Reshaping a nanobody against a DUF4258 protein

The starting design is a 114-residue nanobody set against a DUF4258 domain-containing protein from Gammaproteobacteria. Its three binding loops, CDR1, CDR2 and CDR3, join part of its framework in cupping one target helix, a short loop and the beginning of the next helix. Every structure and outcome here is a computer model's prediction, with no laboratory measurement behind it.

Target sequence: MSATEPAGFSERFQKRVWITSHAALRMLQRSVSQVELLNLIETGELRHKDASHCWIYRSLAGREDNLVCTAVHLDSALIVKTVMINWQLQEVPT

Starting nanobody: QVQLVESGGGLVQAGGSLRLSCAASGSISSIIGEGWYRQAPGKQRELVAAILSNGKLYYADSVKGRFTLSRDNAKNTVYLQMNSLKPEDTAVYYCNVLASRTYWGQGTQVTVSS

Co-folded model of the target and the binder:
């Protein structure tokens, strides 16, 4: 998993959070700080894409947009693959 | 508390060069990335160039090949060398450090006359 950087620890998921270089670039482009990303991860609505991939999203206080990240759950780590703003997730039948 | 101080902006003729500097007044820990944004009047702020904590560089397509980002770790300073400047590069340039929180400079005006 080259080009990942540490981005804190999630109490919610009991996993160390890592970000890819792509996610880091997106955070720069969208002015999303590490604290804001962790707040999103700890408090956001979780939507599973499959067994290991998910979306986490919410509107955070102090921002005028919705934050969304996509992440991959590994045994001891949560890998943030990208960060988006103002993304509307379509409801998916379960 | 920590301040980012930009310098090096100004007025230049098309085809000319400028070098922007961004110095931090203190230490910032847990840096994810640092770089330069620009905002022209009536336009959205855009990321121009960035260096990630792992050393990877990013350049916007509009500046690739003309702008060079570098970092002097000893001086805690990030530089943006801007060559072959075009009138379209006219904007306020802001340095930025993304870490646990976001740090912004005050902005420096770059004006490229034709």

Residues are numbered sequentially along each chain, without an antibody numbering scheme. In CDR1, Ile32 rests against target Ile19, Ala24 and Gln34. In CDR2, Leu52 covers target Ser21 and Ala24, Tyr58 meets target Leu25, and Ser53 and Asn54 hydrogen bond to target Glu5 and Ser21, respectively. Framework Tyr37 bonds to the backbone of target Leu28, while framework Leu47 touches target Gln29.

In CDR3, Leu98 lies among target Met27, Leu28, Val32 and Ser33. The binder's Ala99 and Ser100 pair their backbones with those of target Gln34 and Val35, and Ser100 also bonds to target Ser33. Each trial mutates the best nanobody so far, called the parent sequence, and is judged against it.

Trial 1 makes the mutation Ala99Ser, and predicted binding is essentially unchanged. Serine keeps alanine's backbone hydrogen bond to target Gln34, and its added hydroxyl finds no steady partner on the target. The starting design remains the parent sequence.

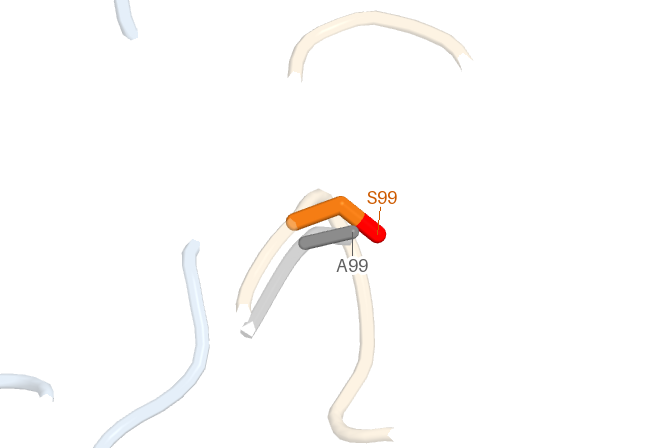
Ala99Ser, with the old side chain gray and the new one orange; target residues, blue in these close-ups, are too distant to be drawn here. In every panel, a dashed line is a polar contact in that particular model; the description keeps to bonds found in a majority of the models.

Trial 2 tries Ile32Val/Leu57Ile, and the modelled interaction stays about the same. Valine, one carbon smaller, still touches target Ile19 and Ala24 but no longer reaches Gln34. Binder position 57 has no lasting contact with the target either way. Neither mutation is kept.

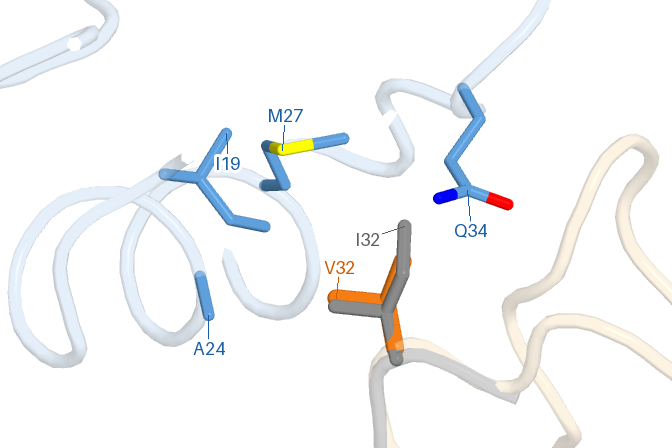
Ile32Val beside target Ile19, Ala24, Met27 and Gln34.

Trial 3 introduces Ser30Tyr, and predicted binding is improved. The CDR1 serine only grazed target Gln34, whereas tyrosine lies against both Gln34 and Ala7 of the target. Its broad ring probably helps by spanning a gap that serine cannot. Binder Ile32 also gains target Met27, and binder Leu52 gains target Leu25, although the bond from Ser53 to target Glu5 is lost. This becomes the parent sequence.

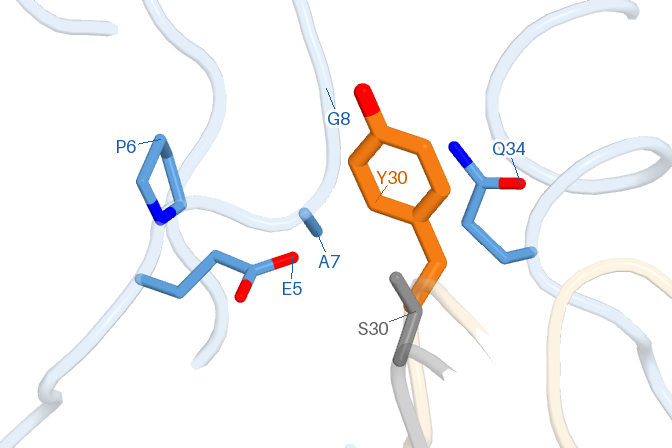
Ser30Tyr with target Glu5, Pro6, Ala7, Gly8 and Gln34.

Trial 4 combines Ile32Leu/Asn54Gly/Ala99Ser, giving a design that is far less likely to bind, by the model. It cannot be placed reliably, so its contacts are unknown. Ala99Ser was neutral alone, which points toward the altered branching at binder position 32, the removal of the amide that bonded to target Ser21, or both. The set is dropped.

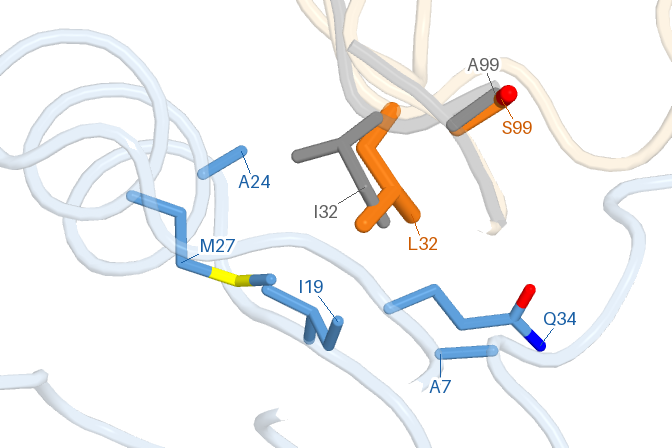
Ile32Leu and Ala99Ser near target Ala7, Ile19, Ala24, Met27 and Gln34.

With Gly33Tyr/Ala99His in trial 5, the modelled interaction gets much weaker, and no dependable arrangement emerges. In the parent sequence, which stays, Gly33 just brushes target Leu28 and Ala99 bonds to the backbone of target Gln34. A ring at either position may keep the loops from approaching so closely.

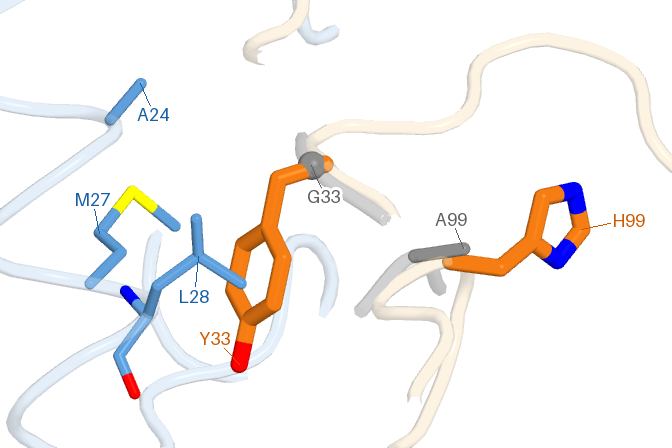
Gly33Tyr and Ala99His laid onto the parent sequence's pose, with target Ala24, Met27 and Leu28.

Trial 6 tests Tyr30Asn/Lys56Asp/Leu98Asn, and predicted binding is reduced. Asn30 trades the ring's contacts with target Ala7 and Gln34 for a backbone hydrogen bond to Gln34. Asp56 loses lysine's faint touch on target Ser21. Asn98 covers less surface than leucine, but keeps target Leu28 and bonds to the backbone of target Val32. Binder Leu52 also slips off target Ala24. Losing the helpful tyrosine is a plausible cause, though it is not isolated. Nothing carries forward.

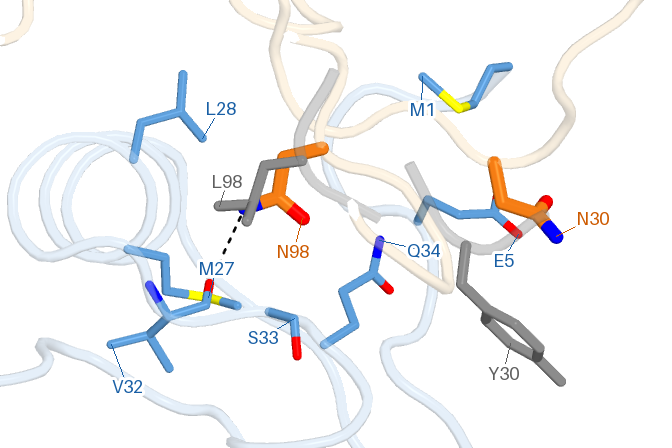
Leu98Asn and Tyr30Asn with target residues including Met27, Leu28, Val32 and Gln34.

Trial 7 brings in Tyr30Phe/Leu52Phe/Ser100Phe, and predicted binding is sharply reduced. The complex is too uncertain to read. Leu52 had fitted against target Ser21, Ala24 and Leu25, where a rigid ring may be too bulky, but either of the other phenylalanines could also be responsible. The parent sequence stands.

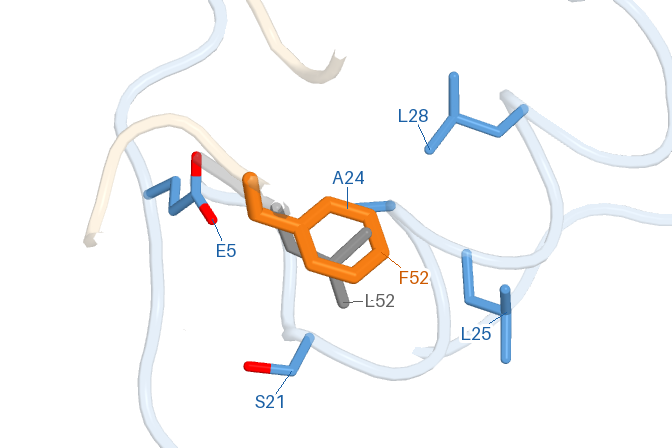
Leu52Phe beside target Glu5, Ser21, Ala24, Leu25 and Leu28.

In trial 8, Ile32Trp/Ser100Pro makes the nanobody much less likely to bind, by the model, and leaves its placement unresolved. Tryptophan may overfill the isoleucine's site among target Ile19, Ala24, Met27 and Gln34. Proline removes a backbone hydrogen bond donor and could distort CDR3 beside target Ser33 to Val35. Both are discarded.

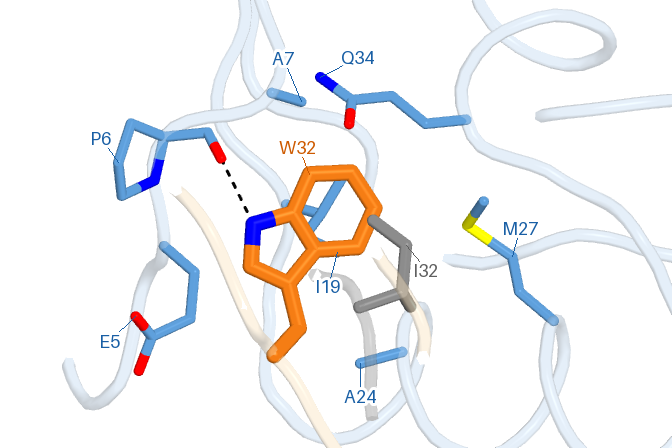
Ile32Trp among target residues including Ile19, Ala24, Met27 and Gln34.

Trial 9 pairs Lys56Glu/Leu98Asn, and the modelled interaction gets stronger. Glu56 in CDR2 forms a hydrogen bond with target Ser21, which lysine only skimmed. Asn98 again exchanges some of leucine's broad contact for a bond to the backbone of target Val32 while staying against target Leu28, which binder Ile32 now reaches too. Both new side chains appear to satisfy polar groups on the target, and the pair enters the parent sequence with shared credit. Leu98Asn also featured in trial 6, so that setback more likely came from its companions.

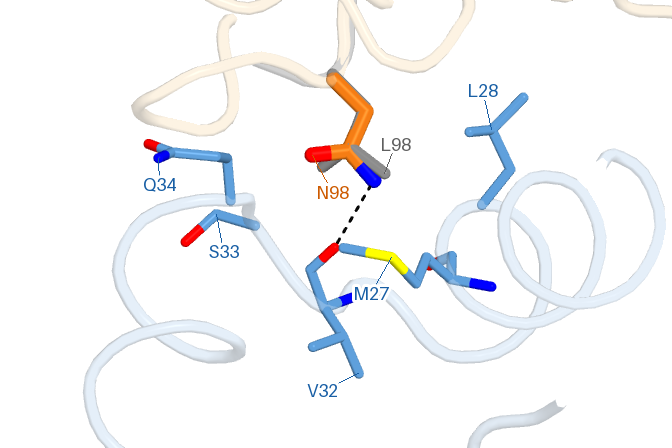
Leu98Asn with target Met27, Leu28, Val32, Ser33 and Gln34.

Trial 10 changes CDR3 with Ser100Ala/Arg101Tyr, leaving predicted binding about level. Ala100 preserves the backbone pairing with target Val35 and adds a backbone bond to target Ser33. Tyr101 leans on target Val35, where arginine had only brushed target Ser33. The extra contacts bring no clear benefit, and the pair is not kept.

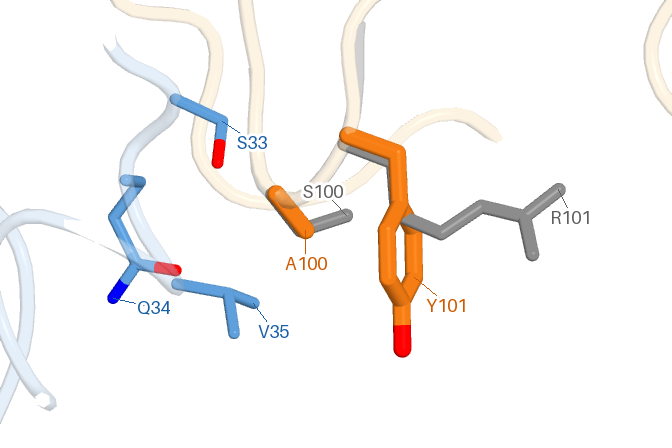
Ser100Ala and Arg101Tyr alongside target Ser33, Gln34 and Val35.

Trial 11 applies Ile32Met/Ala99Ser/Ser100Leu, and the modelled interaction gets far weaker. CDR3 keeps its backbone pairing with target Gln34 and Val35, but Met32 misses target Ile19, and binder Tyr30 no longer rests on target Ala7 and Gln34. New backbone bonds to target Gln34 from binder positions 30 and 99 do not compensate. Flexible methionine may seat CDR1 less well than isoleucine, though the other mutations could contribute. The parent sequence is retained.

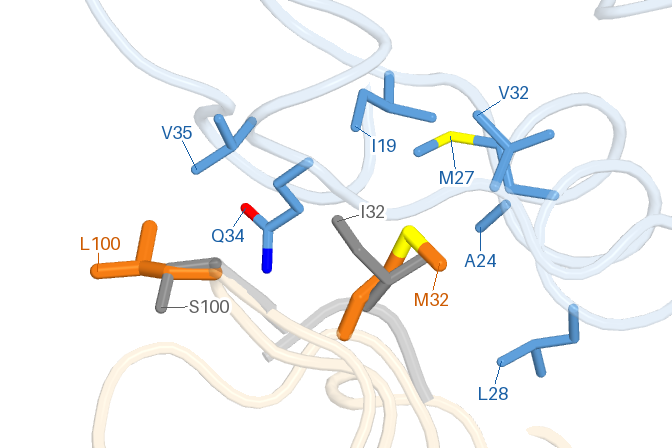
Ile32Met and Ser100Leu with target residues including Ile19, Met27, Gln34 and Val35.

Trial 12 makes Ser29Phe/Arg101Tyr/Thr102Gln, and the design is more likely to bind, by the model. Tyr101 again settles on target Val35. Threonine had hardly reached target Ser33, but the longer Gln102 lies against target Ser31 and bonds to its backbone. Binder position 29 makes no steady contact before or after. Since Arg101Tyr brought no clear gain in trial 10, glutamine's reach into the target loop is an appealing explanation, though unproven. All three mutations join the parent sequence.

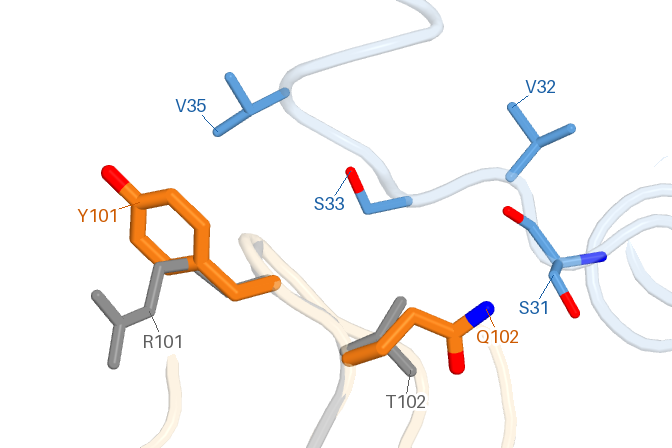
Thr102Gln and Arg101Tyr with target Ser31, Val32, Ser33 and Val35.

Trial 13 swaps in Ile31Leu, and predicted binding is effectively unchanged. Neither side chain at this CDR1 position engages the target consistently. Binder Leu52 loses touch with target Leu25 at no evident cost. Ile31 stays.

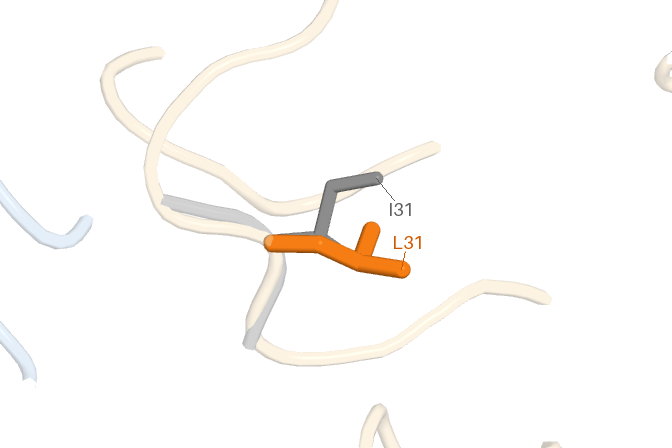
Ile31Leu, with no target residue near enough to draw.

Trial 14 tries Gly33Ser, and predicted binding is greatly reduced. Serine, like glycine, only grazes target Leu28, but the surroundings shift: binder Ile32 and Asn98 both lose that leucine, while framework Tyr37 comes to rest on it. Even a small side chain seems to disturb this junction, perhaps because CDR1 needs the space or the backbone shape that glycine allows. Gly33 is retained.

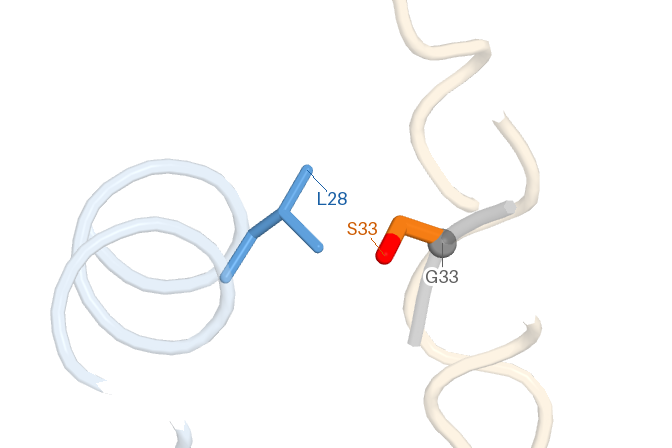
Gly33Ser next to target Leu28.

With Ala50Trp in trial 15's neighbouring loop still untouched, the mutation here is Tyr101Phe, and the modelled interaction holds about steady. Phenylalanine covers target Val35 just as tyrosine does, suggesting that the ring makes this contact and the hydroxyl is dispensable. The parent sequence keeps tyrosine.

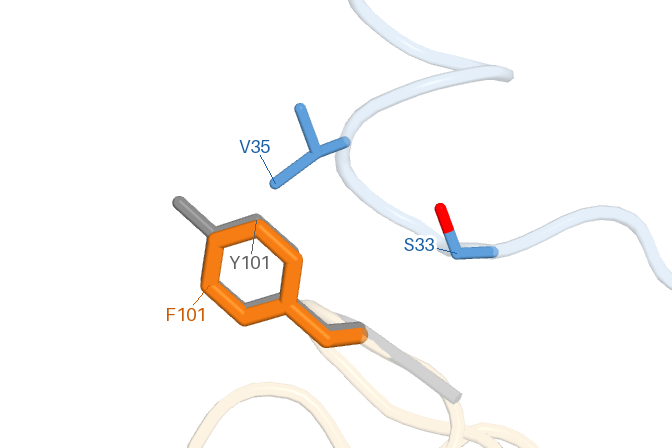
Tyr101Phe beside target Ser33 and Val35.

Trial 16 puts Ala50Trp into CDR2, making the design far less likely to bind, by the model. Alanine scarcely met target Leu28, whereas tryptophan presses on both Leu25 and Leu28. In exchange, binder Ile32 loses target Leu28 and binder Leu52 loses target Leu25. The large ring apparently displaces neighbours that already fit the helix, and it is rejected.

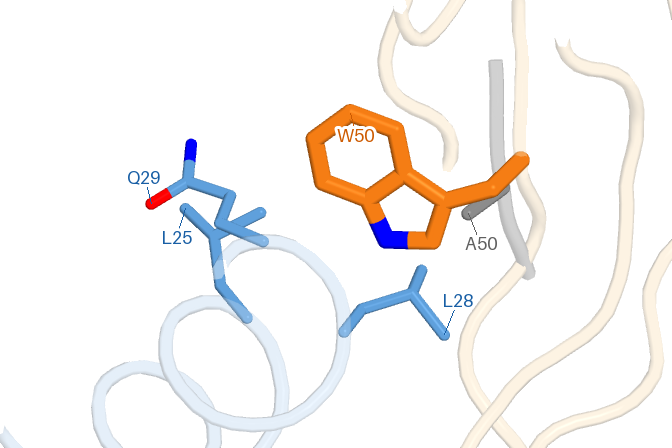
Ala50Trp with target Leu25, Leu28 and Gln29.

In trial 17, Tyr30Asn/Ile32Trp makes the modelled interaction much weaker. Asn30 gives up tyrosine's hold on target Ala7 and Gln34, and Trp32 keeps target Ala24, Met27 and Leu28 but loses Ile19 and Gln34. Farther away, binder Leu52 leaves target Leu25, and CDR3 loses its bonds to the backbones of target Val32 and Gln34. This suggests that a poorly fitting CDR1 can unseat the other loops. Neither mutation is kept.

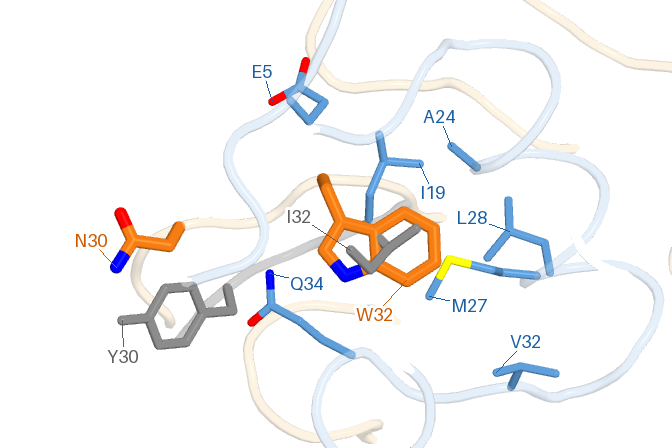
Ile32Trp and Tyr30Asn with target residues including Ile19, Ala24, Met27, Leu28 and Gln34.

Trial 18 tests Tyr30Asp/Ala50Val/Leu52Ile, and predicted binding is strongly reduced. Asp30 loses target Ala7 and only skims Gln34. Val50 gains firmer contact with target Leu28 as binder Ile32 loses it, echoing Ala50Trp. Ile52 keeps target Ala24 and Leu25 but not Ser21. A restored bond from binder Ser53 to target Glu5 seems too little to offset these losses, and the set is dropped.

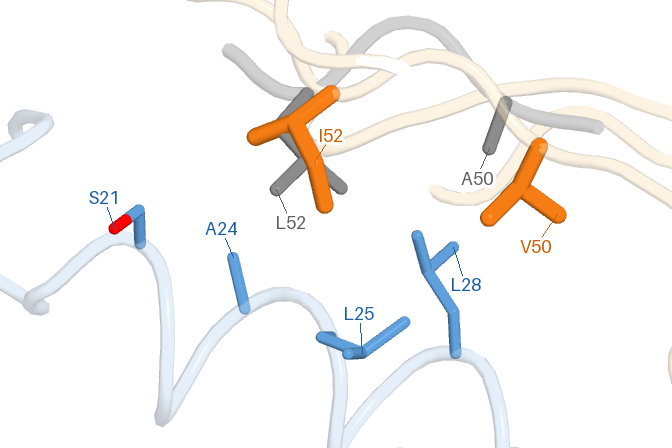
Leu52Ile and Ala50Val near target Ser21, Ala24, Leu25 and Leu28.

Trial 19 combines Gly33Tyr/Leu52Ser, and the nanobody is much less likely to bind, by the model. There is no trustworthy structure to inspect. Tyrosine occupies a position where even serine was costly, and shrinking Leu52 would remove hydrophobic cover from target Ala24 and Leu25, so either could contribute. The parent sequence stays.

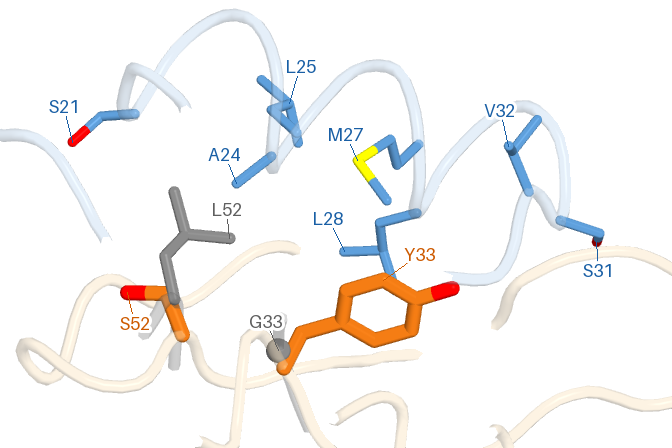
Gly33Tyr and Leu52Ser with target residues including Ser21, Ala24, Leu25 and Leu28.

The best design overall comes from trial 12 and carries Ser29Phe/Ser30Tyr/Lys56Glu/Leu98Asn/Arg101Tyr/Thr102Gln. Its predicted binding is greatly improved over the start, and the model is confident in its interface.

Final nanobody: QVQLVESGGGLVQAGGSLRLSCAASGSIFYIIGEGWYRQAPGKQRELVAAILSNGELYYADSVKGRFTLSRDNAKNTVYLQMNSLKPEDTAVYYCNVNASYQYWGQGTQVTVSS

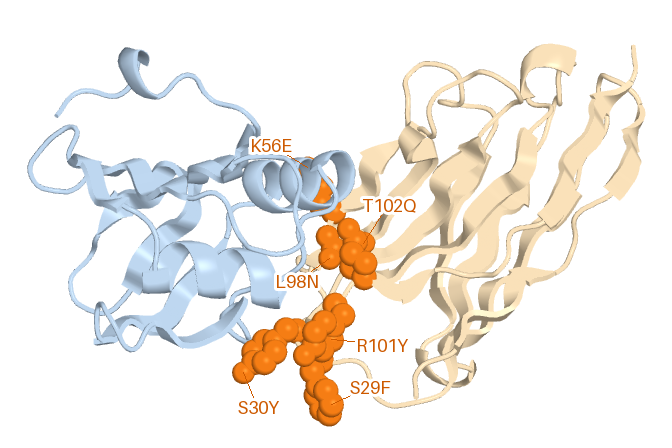
The whole final complex, with the target pale blue, the nanobody pale orange and the side chains that differ from the start as orange spheres.

Against this target, the predictions favor a closely fitted hydrophobic centre. Binder position 32 suits a compact, branched side chain, isoleucine or valine, against target Ile19 and Ala24. Binder Leu52 and Tyr58 cover the helix around target Leu25, while Gly33 and Ala50 of the binder appear to leave room for target Leu28, whose backbone bonds to framework Tyr37. Tyrosine at binder position 30, spanning target Ala7 and Gln34, is the only gain traced to a single mutation.

Around that centre, the favored design uses polar side chains that reach specific partners: Glu56 to target Ser21, Asn98 to the backbone of target Val32, and Gln102 to the backbone of target Ser31, though each arrived with other mutations. Binder positions 99 and 100 work through their backbones and accept alanine or serine, and either tyrosine or phenylalanine at 101 covers target Val35.

The predictions argue most directly against replacing the binder's Gly33 or putting a bulky ring at position 50. Evidence from combined mutations also warns against small polar residues at 30, leucine, methionine or tryptophan at 32, and replacing Leu52. The modelled interaction benefits most when new contacts are added around the edges and the central fit is left intact.